Engineer: An isoleucine on a strand of bacterial dCTP deaminase, flanked closely by acidic residues, marks the site our 66-residue minibinder faces.

The target sequence is: MSMLTKAEILDLIQANRLTFTPALDEFQLQAHAIDLRLGSTFLIARRWTFNQQGRIALRSDEVENGIAHFDTIELEAGQVFDLLPGESVLVSTLEVIGMPDDLVGQMFPRSSVNRRGLAVELSGIIDAGYEGNLIIPVRNNDISSVVRLYPGERFCQITLTRLAAPADVRRSRYHRRDIATGVQPEQNADEVQLVRAGKLAELKQRYGVATRKDTP

The starting binder is: MSIELSPEDEELLRRFLRHFGLDPDDPDNWRVLEVEYAENPDTGISYRVLRFEYDGRRYKITRAEA

Here is the predicted structure of the unmutated complex.
């Protein structure tokens, strides 16, 4: 299992095993990484709703029942996005990525982005077999300055690693084709109930890897 | 000529004008062009699309209704 170099990445792209839409340009390919470009779609969490008494704050865990907890800004060519002080937003990559079932990806912020006072959430895993844009949480950590984002700028970096064997993407119930990490609710209702009830020991008893994986 | 907004849509527009780098306190520089209601046929989710103009450029904000 090894991290792919530029030559291996290009070979997979040419073979249509690894896909990017739109196609990469030469500035995006690094020795052992790919710089992805910022897209034009920005999702802002709805912090409030209205009733007869005015604005009411929404709890973040209420997202489980509603896709409608985000407002979307879609920029046209030449428009910019100003991320206000202390604000968080979900951004998209420009590229739709098609991952083969024998690669896994990791996402990292670029150092030039971090120097602008942005916090780009780290530890993004790109699952084998994933198809979609990357959706990335970003926060402006500056308390007084606006950070301007320009669609098309190189925004994050990914590395690709070959798996020892193809992954079984059908087993992952969290596989998502269009995927916003953290936008979809957890799918296992029993797991969610046990966690929220503080019954982690019971969860581990019922769903332990060592006790149930290959039984009987 | 101006499209009248609900209070909720006006607040939404004013909140997001700053994200476009526009001044929400200068109403003479922007005007609402359209409020559209649309539905995603695959999900059944309804959307409200606000289109406005500022200094000759067009902008779009989408809010899901359901």
């Amino acid at each position: 299992m090894s991290m792919l170099t530029k030559a291996e990445i290009l070979d997979l792209i040419q073979a249509n095993r690894l896909t990017f839409t739109p196609a990469l340009d030469e500035f995006q390919l690094q020795a052992h990484a790919i710089d992805l470009r910022l897209g034009s779609t920005f999702l802002i969490a709805r912090r409030w709703t209205f009733n007869q008494q005015g604005r009411i704050a929404l709890r973040s865990d209420e997202v489980e029942n509603g896709i409608a907890h985000f407002d979307t800004i879609e920029l046209e060519a030449g428009q910019v996005f100003d991320l206000l002080p202390g604000e968080s937003v979900l951004v998209s990559t420009l590229e739709v990525i098609g991952m083969p079932d024998d690669l896994v990806g990791q996402m990292f912020p670029r150092s030039s982005v971090n120097r602008r006072g942005l916090a780009v959430e780290l530890s993004g895993i790109i699952d084998a077999g994933y198809e979609g844009n990357l959706i990335i949480p970003v926060r402006n950590n500056d308390i007084s300055s606006v950070v301007r984002l320009y669609p098309g700028e190189r925004f994050c970096q990914i590395t690709l690693t070959r798996l020892a064997a193809p992954a079984d993407v059908r087993r992952s119930r969290y596989h998502r084709r269009d995927i916003a990490t953290g936008v979809q609710p957890e799918q296992n209702a029993d797991e969610v109930q046990l966690v929220r009830a503080g019954k982690l020991a019971e969860l581990k008893q019922r769903y332990g890897v060592a006790t149930r994986k290959d039984t009987p | 000529m101006s499209i009248e907004l609900s209070p909720e849509d006006e607040e939404l527009l004013r909140r997001f004008l700053r994200h476009f780098g526009l001044d929400p306190d200068d109403p003479d520089n922007w005007r609402v062009l359209e409020v559209e209601y649309a539905e995603n046929p695959d999900t059944g989710i309804s959307y409200r699309v606000l289109r406005f103009e500022y200094d000759g450029r067009r902008y779009k904000i989408t809010r899901a209704e359901a």

Analyst: That is target I73, which meets the binder's first helix, while the binder's third strand pairs with target T72. All structures and binding effects here are computed, not measured.

Engineer: The first step is T62K. Binder T62 makes that backbone pairing. What happens?

Analyst: The substitution is predicted to be neutral, so the start remains our baseline. Lysine keeps the pairing and adds a salt bridge to target E74, without evident benefit.

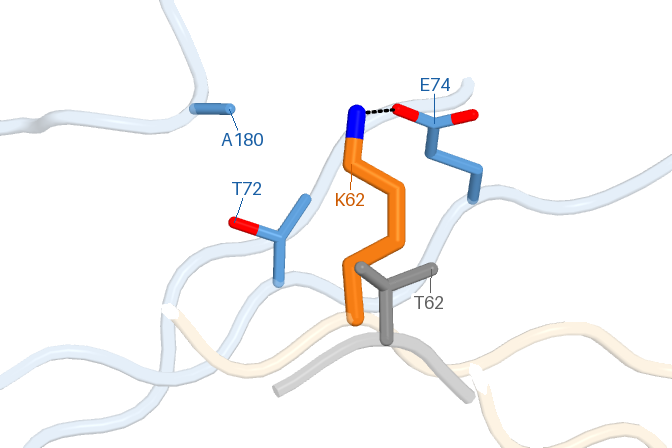
T62K with target T72, E74 and A180, showing the old side chain in gray, the new in orange and target residues in blue. The close-ups each come from a single predicted structure, whose polar contacts are dashed; some don't hold up in repeat predictions, and the text doesn't count them.

Engineer: And I61L next door, where isoleucine grazes target T72?

Analyst: It ranks about level and is set aside. Leucine only brushes target D71, T72 and I73, so probably neither side chain contributes much.

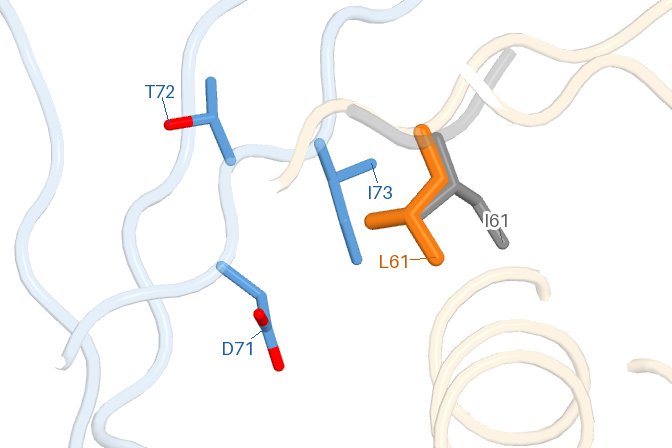
I61L with target D71, T72 and I73.

Engineer: What about A66G, at a terminal residue with no lasting target contact?

Analyst: It is predicted to be harmless, but is not kept. Glycine makes no lasting contact either.

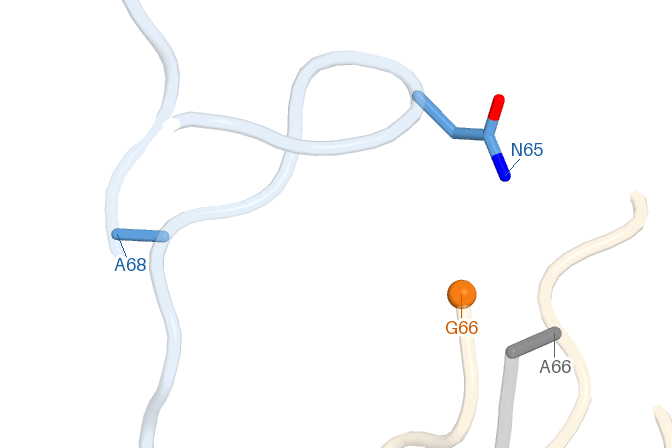
A66G with target N65 and A68.

Engineer: Next come E11D, R18L, G21R and R63K together. Binder E11 salt-bridges target R55, R18 rests on target L84, and G21 skims target D82 and R148. Binder R63 salt-bridges target D71 beside the like-charged target R46.

Analyst: Predicted affinity decreases, and the baseline stands. The binder cannot be placed reliably, so contacts offer no explanation.

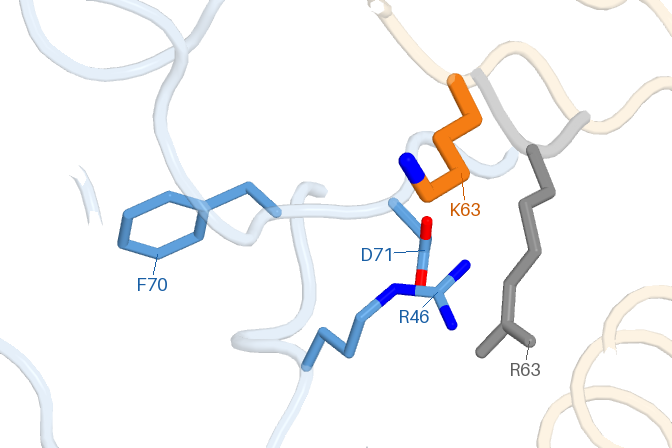
R63K with target R46, F70 and D71.

Engineer: How about F16V with R57T? On the helix, binder F16 lies against target I44, D71 and I73. On the third strand, R57 hydrogen-bonds to the backbone of target A77.

Analyst: The pair ranks about the same and is not adopted. Its pose is too uncertain to interpret.

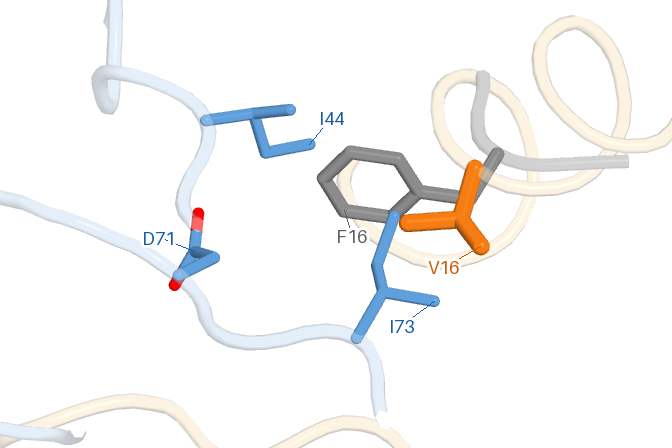
F16V with target I44, D71 and I73.

Engineer: Then E11T with I45L? Binder E11 pairs with target R55, and I45, on the second strand, touches target I67.

Analyst: Predicted affinity is essentially unchanged, as is the baseline. Both contacts vanish, suggesting that they are dispensable.

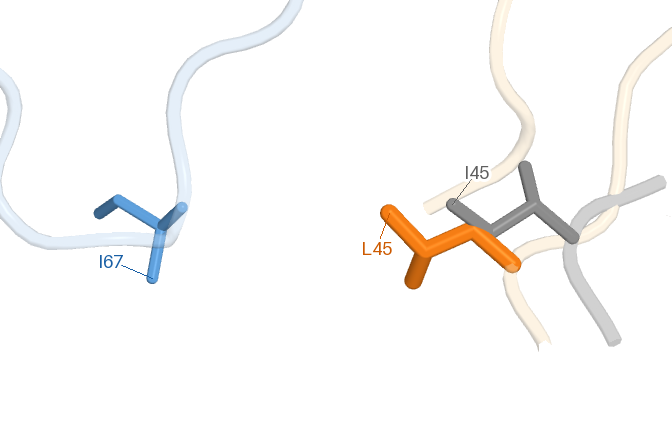
I45L with target I67.

Engineer: What of L12N with R63N? Binder L12 brushes target D71, the salt-bridge partner of binder R63.

Analyst: This step is predicted to be neutral and is left behind. Binder N12 loses contact, while N63 hydrogen-bonds to target D71. Less repulsion from target R46 may offset the lost bridge.

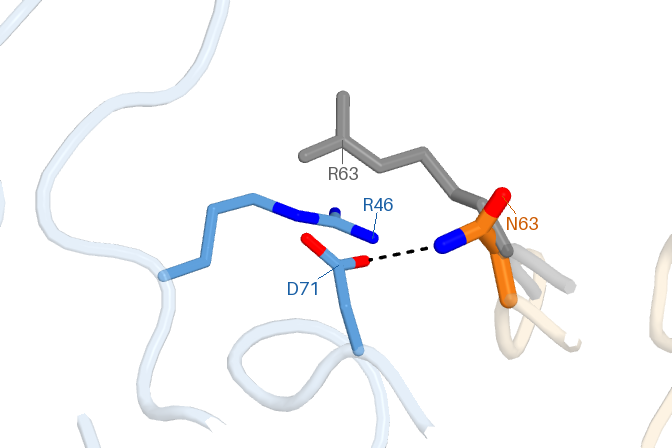
R63N with target R46 and D71.

Engineer: Now F16M, replacing the ring that sits against target I44, D71 and I73.

Analyst: It ranks far higher and becomes the baseline. Methionine touches the same residues, so its flexible chain may fit them better than a rigid ring or a short, branched valine. Elsewhere, binder E8 gains a salt bridge to target R46, and binder I45 leaves target I67.

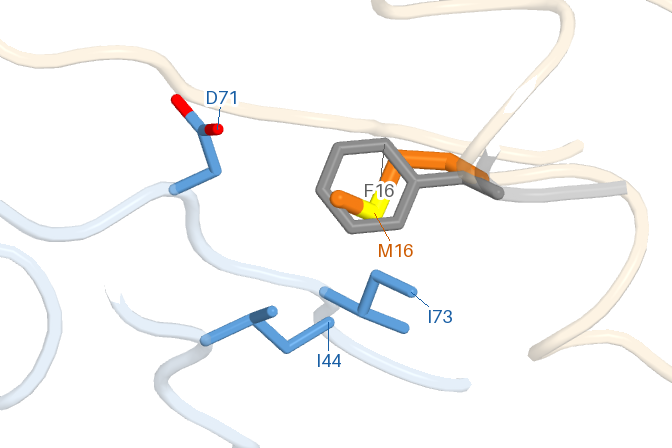
F16M with target I44, D71 and I73.

Engineer: What do I45Y and K60Y do? Binder I45 now skims target T181 and Q184, while K60, on the third strand, salt-bridges target E74.

Analyst: They are predicted to be strongly deleterious and are dropped. No dependable pose emerges. Tyrosine cannot supply lysine's charge, but the bulk at binder position 45 could also be responsible.

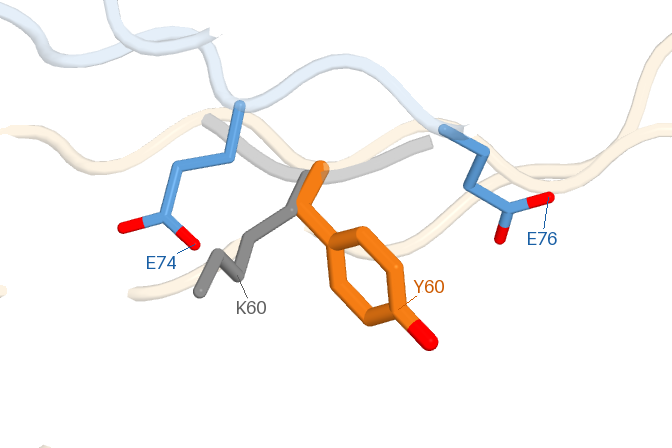
K60Y with target E74 and E76.

Engineer: And A64E? This third-strand alanine lightly touches target R46, A68 and F70.

Analyst: The ranking hardly moves, so alanine stays. Glutamate meets target H69, and its backbone hydrogen-bonds to target R46. Binder E8 loses target R46 and F50, perhaps cancelling any gain.

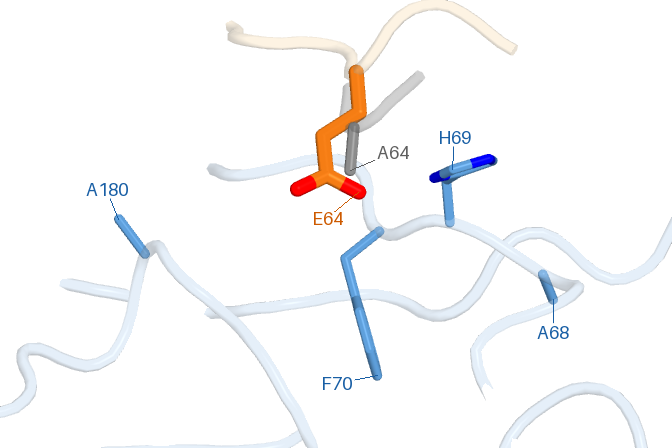
A64E with target A68, H69, F70 and A180.

Engineer: R63G removes the side chain lying against target R46 and D71. How does it fare?

Analyst: It is predicted to destabilize the complex and is discarded. Glycine only grazes target R46, F70 and D71. Unlike asparagine, it has no side chain to bond with that aspartate, and it may loosen the strand.

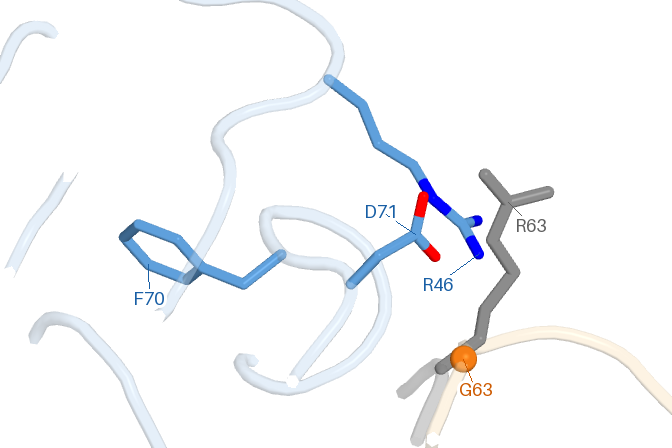
R63G with target R46, F70 and D71.

Engineer: Take E11A, G21K, R57L and R63Y. Binder E11 now brushes target F50, G21 skims target D82 and R148, and R57 grazes target A77 through Q79. Binder R63 still bridges to target D71.

Analyst: That design ranks far lower, leaving the baseline intact. With an unreliable pose and simultaneous substitutions, no single cause can be identified.

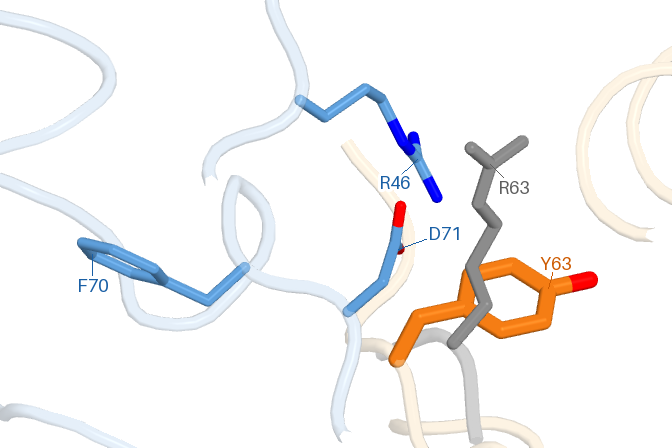
R63Y with target R46, F70 and D71.

Engineer: What about F20L with A64P? Binder F20, on the helix, leans on target I73 and L75, while A64 skims target R46, A68 and F70.

Analyst: Predicted affinity increases, and both join the baseline. Leucine retains target I73, while proline rests on target A68 and accepts a backbone hydrogen bond from target R46. A smaller helix side chain or a stiffer backbone might help, though neither is tested alone.

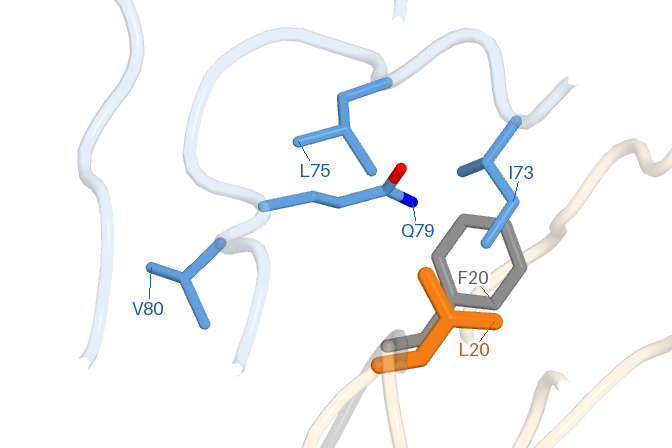
F20L with target I73, L75, Q79 and V80.

Engineer: Next are L12F, H19Y, Y47M and R57Q. Binder L12 now sits against target D71. Helix residue H19 contacts target I44, F81 and L84 and bonds to the backbone of target D82. Binder Y47 has no lasting contact, and R57 brushes target G78.

Analyst: The set is predicted to be beneficial and is carried forward. Binder Y19 keeps that packing and the backbone-to-backbone bond, reaches target I73 and hydrogen-bonds to target E87. Binder F12 stays on target D71, M47 has no steady partner, and Q57 grazes target Q79. Tyrosine plausibly suits a greasy patch with an acidic rim, but the gain belongs to the group.

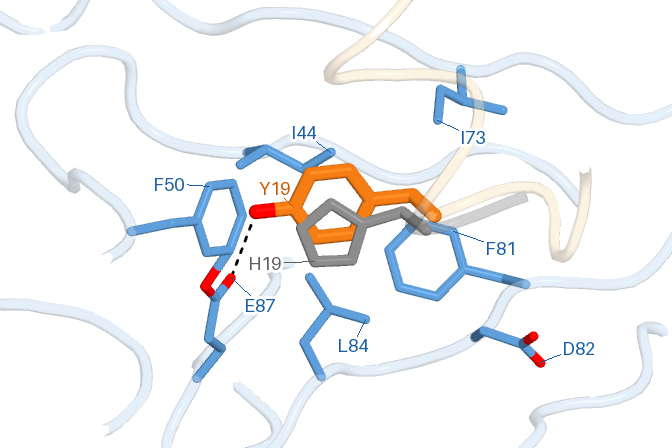
H19Y with target I44, F50, I73, F81, D82, L84 and E87.

Engineer: And F12M, M16T, K60E and I61N? Binder F12 touches target D71, M16 covers target I44, D71 and I73, K60 pairs with target E74, and I61 skims target T72 and I73.

Analyst: They are predicted to be very harmful and are rejected. The pose is uncertain. Threonine may cover the patch poorly, and glutamate may repel target E74, but neither effect is isolated.

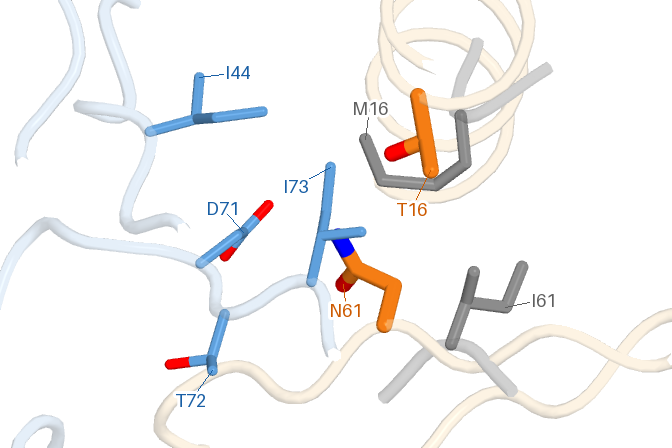
M16T and I61N with target I44, D71, T72 and I73.

Engineer: Which design is best overall?

Analyst: The one carrying L12F, F16M, H19Y, F20L, Y47M, R57Q and A64P. It ranks far higher than the start and has a confidently predicted interface.

Its sequence is: MSIELSPEDEEFLRRMLRYLGLDPDDPDNWRVLEVEYAENPDTGISMRVLRFEYDGQRYKITRPEA

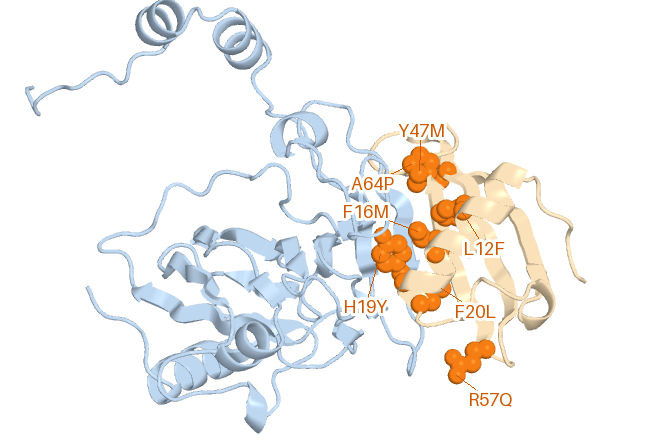
The final complex, with the target pale blue, the binder pale orange and side chains that differ from the start as orange spheres.

Engineer: So what does this target want from a binder?

Analyst: The predictions favor a helix covering the hydrophobic surface around target I44, I73, F81 and L84. Flexible methionine at binder position 16 has the clearest support. Aromatic F12 and Y19, aliphatic L20 and, on the strand, P64 are favored only within combinations.

They also favor retaining the backbone pairing of binder position 62 with target T72, and positive side chains facing the nearby acids: binder R15 at target D71, and binder K60 at target E74. Extra contacts alone need not raise predicted affinity. Avoid glycine at binder position 63, and be wary of threonine at 16 or losing the positive charge at 60, although those last warnings rest on combined substitutions.